User: A phenylalanine near the end of the target's chain offers an aromatic ring to a binder. The target is TonB, an energy transducer from Flavobacterium, possibly just one domain of it, and the binder is a 125-residue nanobody.

Target: MKNLFFLILLFSFQTVLSQDNESSVAAGEELIYNVTDIDVKAEFPGGMDKFYKYFMKNFVRPENRIPGKILLSFVIESDGSIKRVQVVKSDVDEAFENEAIRILKLSPKWIPAEKDGKKVRTLLFFPVNS

Starting nanobody: DVQLVESGGGSVQAGGSLRLSCAASGKTSIILIYGWFRQAPGKEREGVAAGYPAVNIPYYADSVKGRFTVSLDNAENTVYLQMNSLKPEDTALYYCAATRTIIRNLLDPEKYEYWGQGTQVTVSS

Folding the sequences together gives this model.
């Protein structure tokens, strides 16, 4: 009986392994949309003016900062949470970069983007002056 | 799906210029990053230049900074690599690549999902 179960498992395993690669969903690979390909933009609760106020209110400027700019990117998930925060381009010091990342990670949930009546993930870019 | 077709490769003297093109077709609206890669005989594939369709922020390998320029034409779904001041060490098979994912190192070939067939660049001294 033990050997019979082993043979059945091997047969099923071989059938799966011979399957052609297809467009079957890898269920964890939800698309991230460019902002140019969505119907309704993701937005901070109360609008982007409120997001700028949130950012500036919570931002602790490091001493002896180097004047410059940061461009950040992040994903607004379909549930409105922020993920995948990263620095895209920067000419400021690491302390300023880390503070900007910290504030983004602490953000309240956003109103997610929509495509074809569905909430979707979208990539946003956010410039910050030091 | 996404198809990428490179063109514009060829032979040139050191100090010369070439412009590579990468025509993208299919579901290109889901592409977050395009990249240019190269592979010389007996060497590992390496990142050359990359960028985002959504913003004009290019990335370059140190070995090509100031000589190469990547640009994107979203209306034509075409990625360009302008290569100036070419050196014999730039001789390689050049690939266009694209990904649907967010990555930290845009010059990491292991993170790219779609690849063209490559176009040969040969720089003679």
């Amino acid at each position: 009986m033990k050997n019979l179960f082993f043979l059945i498992l091997l047969f099923s395993f071989q059938t799966v392994l011979s399957q052609d690669n297809e467009s079957s969903v890898a269920a964890g690979e939800e698309l991230i949309y460019n902002v140019t390909d969505i119907d309704v933009k993701a937005e901070f609760p109360g609008g982007m003016d409120k997001f700028y106020k949130y950012f500036m209110k919570n931002f602790v400027r490091p001493e002896n900062r180097i004047p410059g700019k940061i461009l950040l990117s992040f994903v607004i998930e379909s549930d409105g949470s922020i993920k995948r925060v990263q620095v895209v381009k920067s000419d400021v010091d690491e302390a300023f970069e880390n503070e900007a990342i910290r504030i983004l990670k602490l953000s309240p949930k956003w109103i997610p983007a929509e495509k074809d009546g569905k909430k979707v993930r979208t990539l946003l870019f956010f410039p910050v002056n030091s | 799906d996404v198809q990428l077709v490179e063109s514009g490769g060829g032979s040139v003297q050191a100090g010369g210029s070439l412009r590579l093109s990468c025509a993208a077709s299919g579901k290109t609206s889901i592409i977050l990053i395009y990249g240019w890669f190269r592979q010389a005989p007996g060497k590992e594939r390496e990142g050359v230049a990359a960028g985002y369709p959504a913003v004009n922020i290019p990335y370059y390998a140190d070995s090509v900074k100031g000589r190469f320029t990547v640009s994107l034409d979203n209306a034509e779904n075409t990625v360009y690599l302008q290569m100036n001041s070419l050196k014999p060490e730039d001789t390689a098979l050049y690939y266009c690549a694209a990904t649907r994912t967010i990555i930290r190192n845009l010059l990491d070939p292991e993170k790219y999902e779609y690849w063209g067939q490559g176009t040969q660049v040969t720089v003679s001294s």

How do they meet?

Advisor: Every structure and outcome here is predicted, and none is measured. With each chain numbered sequentially, that ring is the target's Phe125, and the nanobody's CDR2 loop rests against it and Val88. CDR1 lies along the target's Leu31, Ile32, Asn34 and Asp37, while CDR3 reaches its Arg84, Gln86 and Leu123. Each mutant alters the nanobody and is compared with the incumbent, the best design so far.

User: What does Y59R in CDR2 do?

Advisor: Predicted binding is essentially unchanged, so the starting design remains the incumbent. Arginine makes the same hydrogen bond to the target's Val88 backbone as tyrosine, suggesting that either long donor can serve.

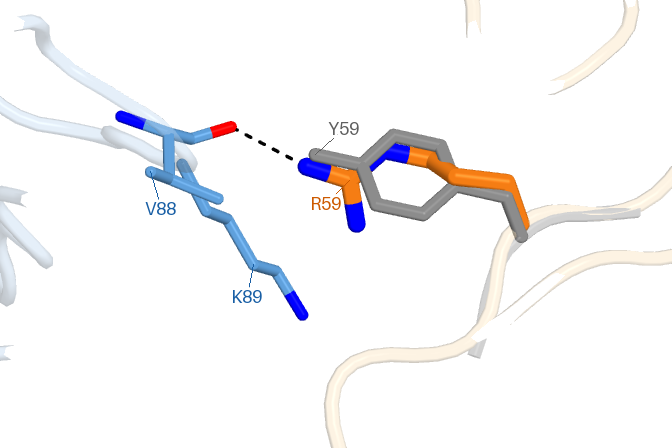
Y59R near Val88 and Lys89, with the old side chain overlaid in gray, the new one in orange and target residues in blue. Throughout, dashed lines are the polar contacts of just the one model drawn; some don't hold up in repeat predictions, and the text doesn't count them.

User: What about S29I in CDR1 with I102P in CDR3?

Advisor: This mutant outperforms in silico and becomes the incumbent. Ile29 gives up serine's hydrogen bonds to the target's Asn34 and Asp37 but still leans on Asp37. Pro102 loses the target's Val75, keeps its Ile32, Arg84 and Leu123, and adds a backbone hydrogen bond to Arg84. Proline may usefully stiffen the loop, though neither mutation can be credited separately.

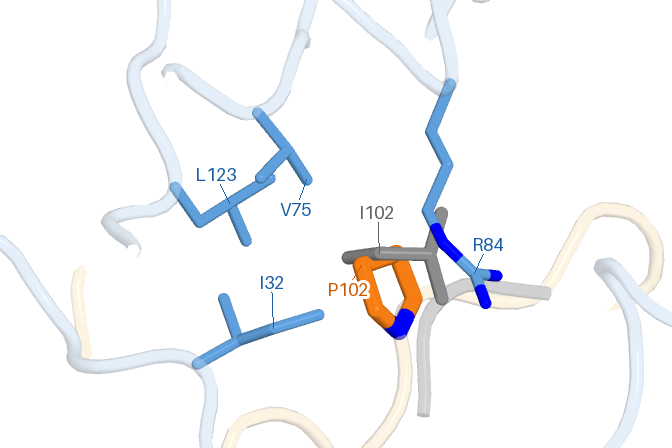
I102P beside the target's Ile32, Val75, Arg84 and Leu123.

User: And L32R in CDR1 with P102G?

Advisor: The pair is predicted to destabilize the complex severely and is dropped. The binder's Leu32 and Pro102 both touch the target's Ile32 in the incumbent, whereas the mutant has no reliable placement. Putting a charge beside that greasy residue could be responsible, as could loosening CDR3 with glycine.

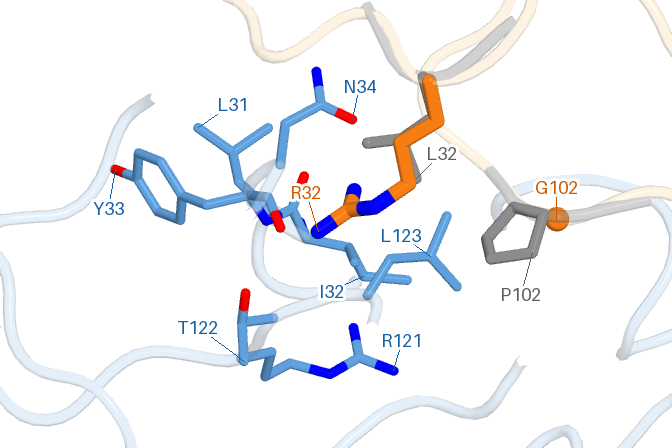
L32R and P102G overlaid on the incumbent's pose, near the target's Ile32, Asn34 and Leu123.

User: How does Y59T fare with R100E in CDR3?

Advisor: It underperforms badly in silico, with no dependable binding mode, and the incumbent stays. Threonine may be too short to make Tyr59's bond to the target's Val88 backbone. Glutamate reverses the charge of Arg100, which lies against the target's Val25 in an acid-rich stretch. Either could explain the loss.

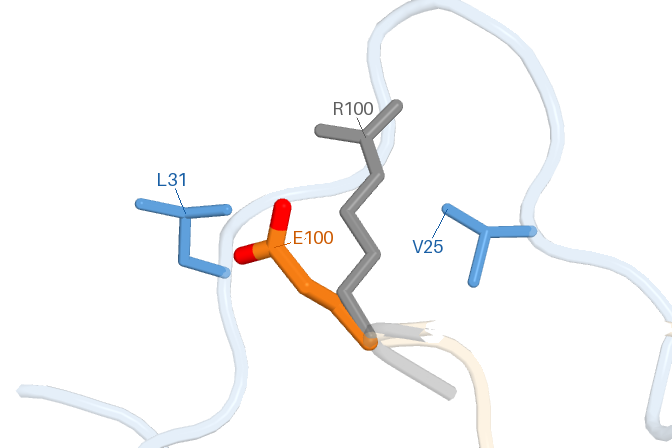
R100E overlaid on the incumbent's pose, near the target's Val25 and Leu31.

User: What if Y59R comes with E113D in CDR3?

Advisor: Together they are predicted to boost binding, and both carry forward. Arg59 keeps the hydrogen bond to the target's Val88 backbone, although it and the binder's Ile57 stop nestling against that valine. Neither acid at 113 touches the target consistently, so the contacts don't explain the gain. Y59R was neutral earlier, but in a different background, leaving the credit unsettled.

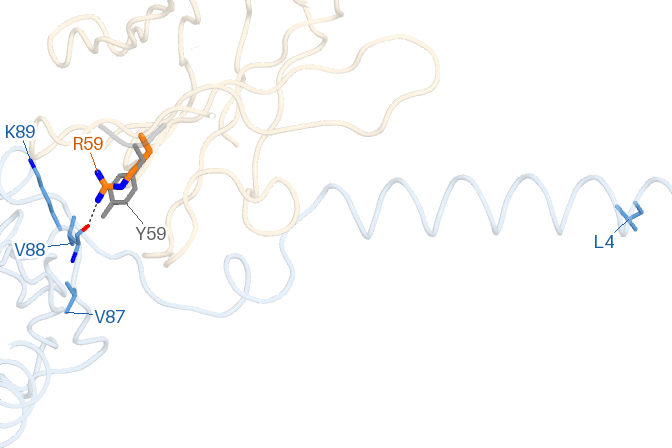
Y59R beside the target's Val87, Val88 and Lys89.

User: What happens with T28I in CDR1?

Advisor: Predicted binding is sharply diminished, so threonine stays. Thr28 only grazes the target's Leu31, yet with isoleucine no convincing complex emerges. Such a faint contact hardly accounts for this; perhaps the hydroxyl or smaller size helps CDR1 hold its shape.

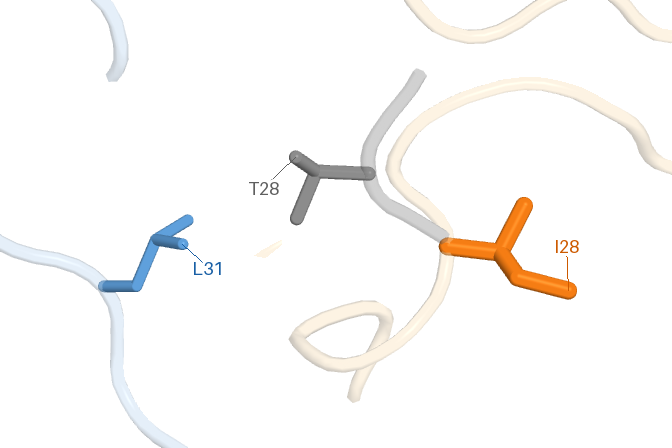
T28I overlaid on the incumbent's pose, beside the target's Leu31.

User: And I30G, in the same loop?

Advisor: This mutation is predicted to stabilize the complex greatly, giving a new incumbent. Ile30 sits against the target's Leu31, Tyr33 and Asp37, whereas glycine just brushes its Ile32 and Asp37. The binder's Ile57 leaves the target's Lys89, but CDR3 gains hydrogen bonds, from Thr101 to the target's Val25 backbone and from the Pro102 backbone to the target's Gln86. Removing bulk may let the whole nanobody settle more favorably.

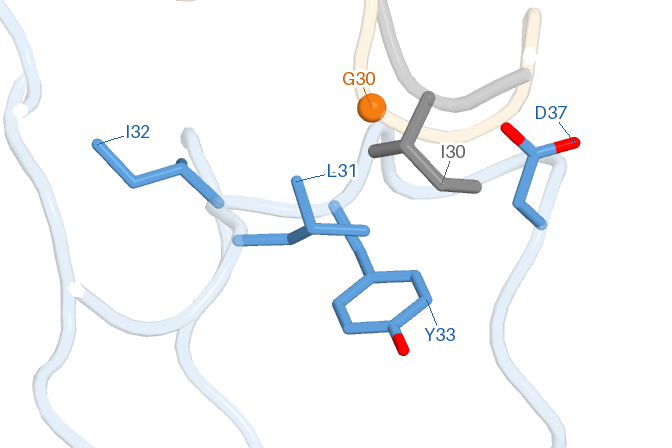
I30G among the target's Leu31, Ile32, Tyr33 and Asp37.

User: What does Y52F in CDR2 do?

Advisor: It underperforms by a wide margin in silico, so tyrosine is retained. Both rings contact the target's Val88 and Phe125, but elsewhere the binder's Ile29 loses the target's Asp37, and Pro102 loses the target's Leu123. The hydroxyl has no evident partner on the target, so it may instead help organize the binder's loops.

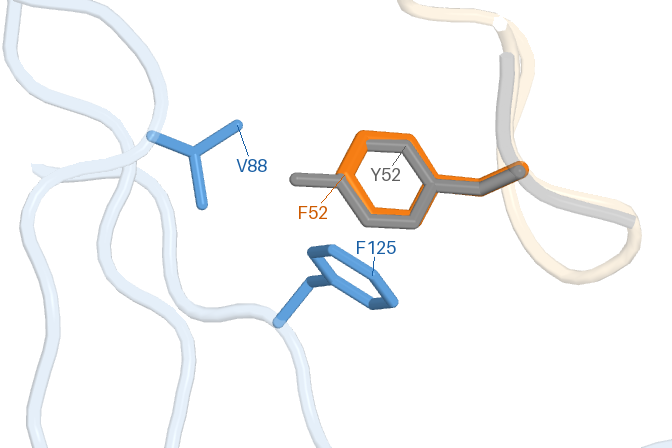
Y52F against the target's Val88 and Phe125.

User: How about L32Y with T101Q?

Advisor: A steep fall in binding is predicted, the docking becomes uncertain, and neither is kept. Tyrosine may crowd the spot where the binder's Leu32 meets the target's Ile32. Thr101 touches the target's Ser24 and bonds to its Val25 backbone, an arrangement the longer glutamine might not reproduce.

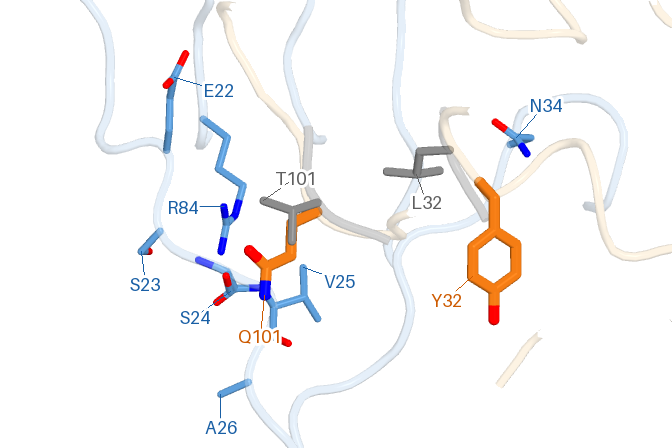
T101Q and L32Y overlaid on the incumbent's pose, near the target's Ser24, Val25 and Asn34.

User: And I31F in CDR1 with I103D in CDR3?

Advisor: These are predicted to destabilize the complex heavily and are discarded. The binder's Ile31 makes a backbone hydrogen bond to the target's Asn34, which a bulky ring could displace. Ile103 skims the target's Glu22 and Gln86, so aspartate could meet a like charge. With no trustworthy mutant structure, both ideas remain guesses.

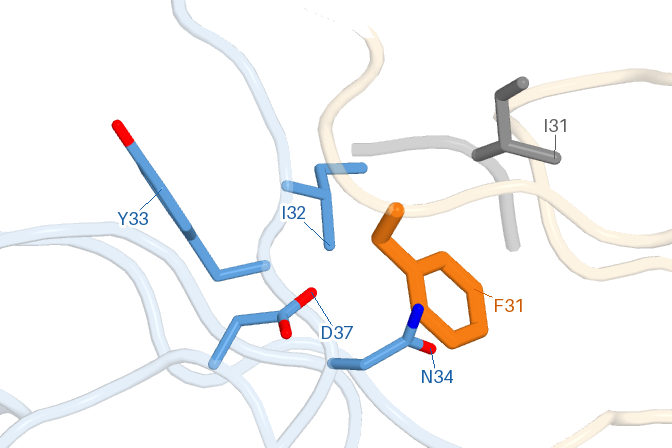
I31F overlaid on the incumbent's pose, near the target's Tyr33, Asn34 and Asp37.

User: What comes of L32F with Y52W?

Advisor: The incumbent holds, as this mutant strongly underperforms in silico and finds no clear placement. Both mutations enlarge hydrophobic contacts: the binder's Leu32 against the target's Ile32, and Tyr52 against the target's Val88 and Phe125. There may be too little room, and tryptophan also lacks the tyrosine hydroxyl.

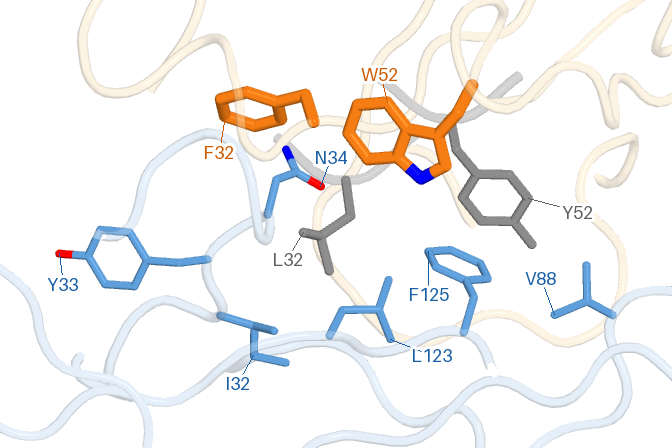
Y52W and L32F overlaid on the incumbent's pose, near the target's Ile32, Val88 and Phe125.

User: What about P102H with D113G?

Advisor: They are predicted to diminish binding greatly and are not adopted. His102 hydrogen-bonds to the target's Ser73 and Arg84 backbone, but gives up proline's contact with the target's Ile32 and backbone bond to Gln86. The nanobody shifts, Thr101 loses its bond to the target's Val25, and Gly113 lacks aspartate's light touch on the target's Ser24. The new bonds apparently cannot offset the rearrangement, whichever mutation causes it.

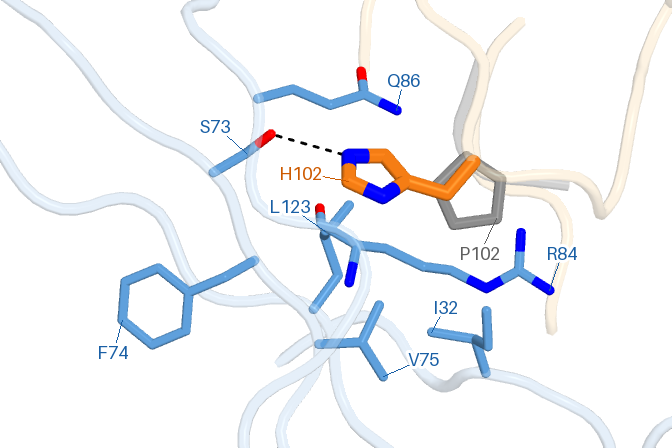
P102H, with the old binder overlaid, near the target's Ser73, Arg84, Gln86 and Leu123.

User: How does I29F compare?

Advisor: It underperforms in silico, so isoleucine stays. The binder's Ile29 fits against the target's Tyr33, Asp37 and Lys115, while phenylalanine keeps only Asp37. A flat ring seems to suit this niche less well than a compact, branched chain.

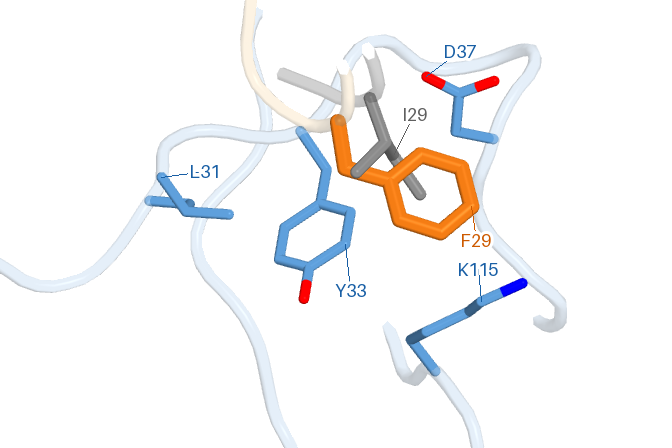
I29F near the target's Tyr33, Asp37 and Lys115.

User: And T101E with R104K, both in CDR3?

Advisor: Predicted binding stays about level, and the incumbent is unchanged. Glu101 trades threonine's contacts with the target's Ser24 and Val25 for a salt bridge to its Arg84. Lys104 merely brushes the target's Gln86, abandoning arginine's hold on Gln19 and Glu22, and the binder's Pro102 loses the target's Leu123. The salt bridge may roughly balance these losses.

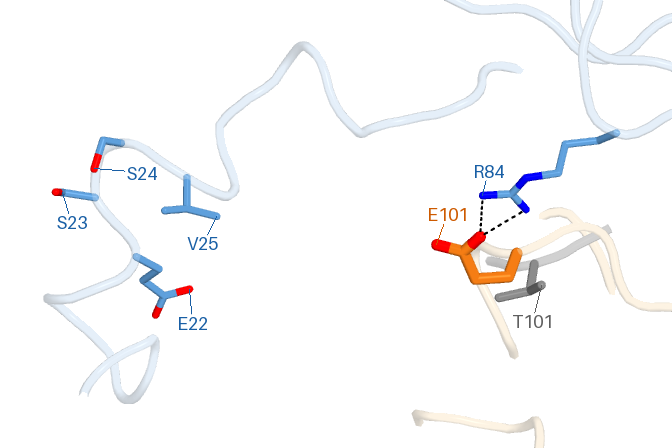
T101E near the target's Ser24, Val25 and Arg84.

User: What does N105K in CDR3 do?

Advisor: It is predicted to destabilize the complex and is set aside. Asn105 lightly touches the target's Glu22, and lysine finds no lasting partner. The binder's Tyr52 gains the target's Leu123, and Arg104 gains hydrogen bonds to the target's Gln86 and Val87, so the contacts leave the decline unexplained.

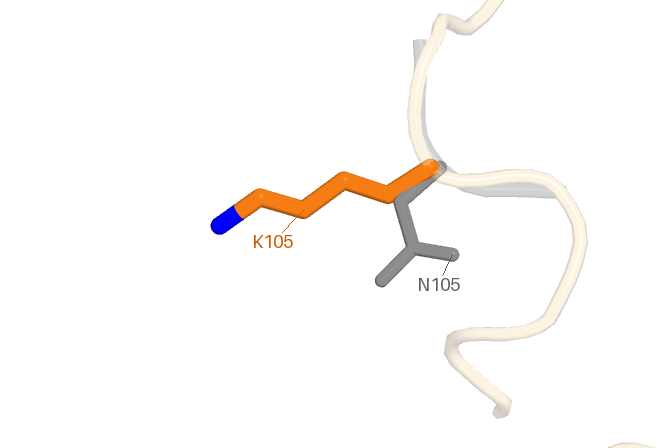
N105K, with no target residue close enough to be drawn.

User: What about A54E in CDR2 with R100E?

Advisor: This mutant falls far short in silico, lacks a credible binding mode and is not kept. The binder's small Ala54 tucks against the target's Asn34, and Arg100 now lies on the target's Leu31. Glutamates may be unwelcome near these acidic stretches of TonB. Both mutants containing R100E fare badly, though it never appears alone.

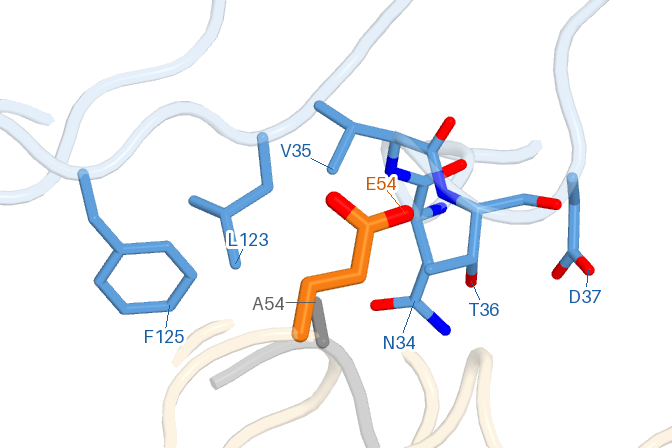
A54E overlaid on the incumbent's pose, near the target's Asn34, Asp37 and Phe125.

User: And I29R with Y52F?

Advisor: Binding is predicted to diminish markedly, so the incumbent stands. Arg29 keeps the target's Tyr33 but loses Asp37 and brings positive charge close to its Lys115. Phe52 still meets the target's Val88 and Phe125, and the binder's Arg104 gains a backbone bond to the target's Gln86. Y52F alone gives a large drop, so arginine's share is unclear.

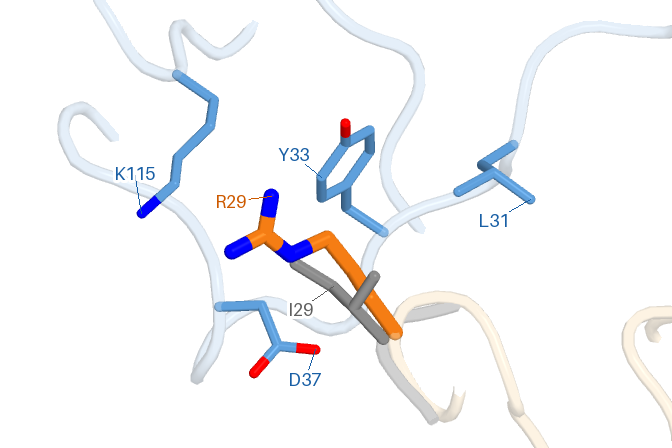
I29R near the target's Tyr33, Asp37 and Lys115.

User: Which design comes out best?

Advisor: The one carrying S29I, I30G, Y59R, I102P and E113D. It far outperforms the start in silico, and its interface is predicted with confidence.

Its sequence: DVQLVESGGGSVQAGGSLRLSCAASGKTIGILIYGWFRQAPGKEREGVAAGYPAVNIPRYADSVKGRFTVSLDNAENTVYLQMNSLKPEDTALYYCAATRTPIRNLLDPEKYDYWGQGTQVTVSS

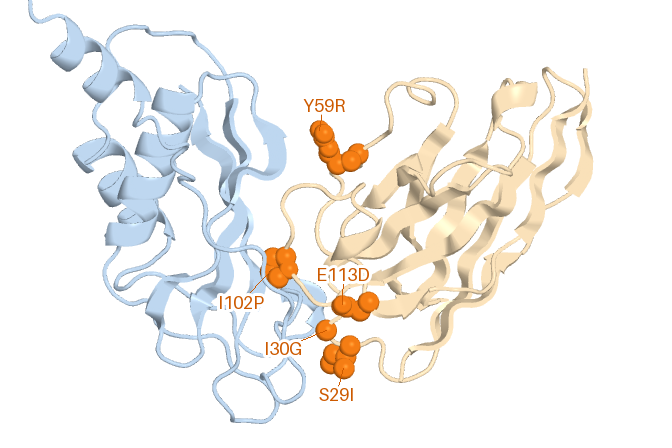
The final complex, with the target pale blue, the binder pale orange and changed side chains as orange spheres.

User: So what does this target want from a binder?

Advisor: The predictions favor snug contacts from all three loops. In CDR1, that means branched Ile29 against the target's Tyr33, Asp37 and Lys115, glycine at 30, an Ile31 backbone bond to the target's Asn34, and Leu32 on the target's Ile32. In CDR2, they favor Tyr52, hydroxyl included, on the target's Val88 and Phe125, supported by the small or aliphatic Ala54, Val55 and Ile57. In CDR3, Pro102 bridges the target's Ile32, Arg84, Gln86 and Leu123, while Arg100, Thr101 and Arg104 hold the target's loop residues from Gln19 to Leu31. Glu101 with Lys104 does about as well.

The clearest substitutions to avoid in the models are isoleucine at binder position 28 or 30, phenylalanine at 29 or 52, and lysine at 105. On weaker evidence from paired mutations, the predictions also disfavor larger residues at 31 or 32, glycine or histidine at 102, and acids at 54, 100 or 103.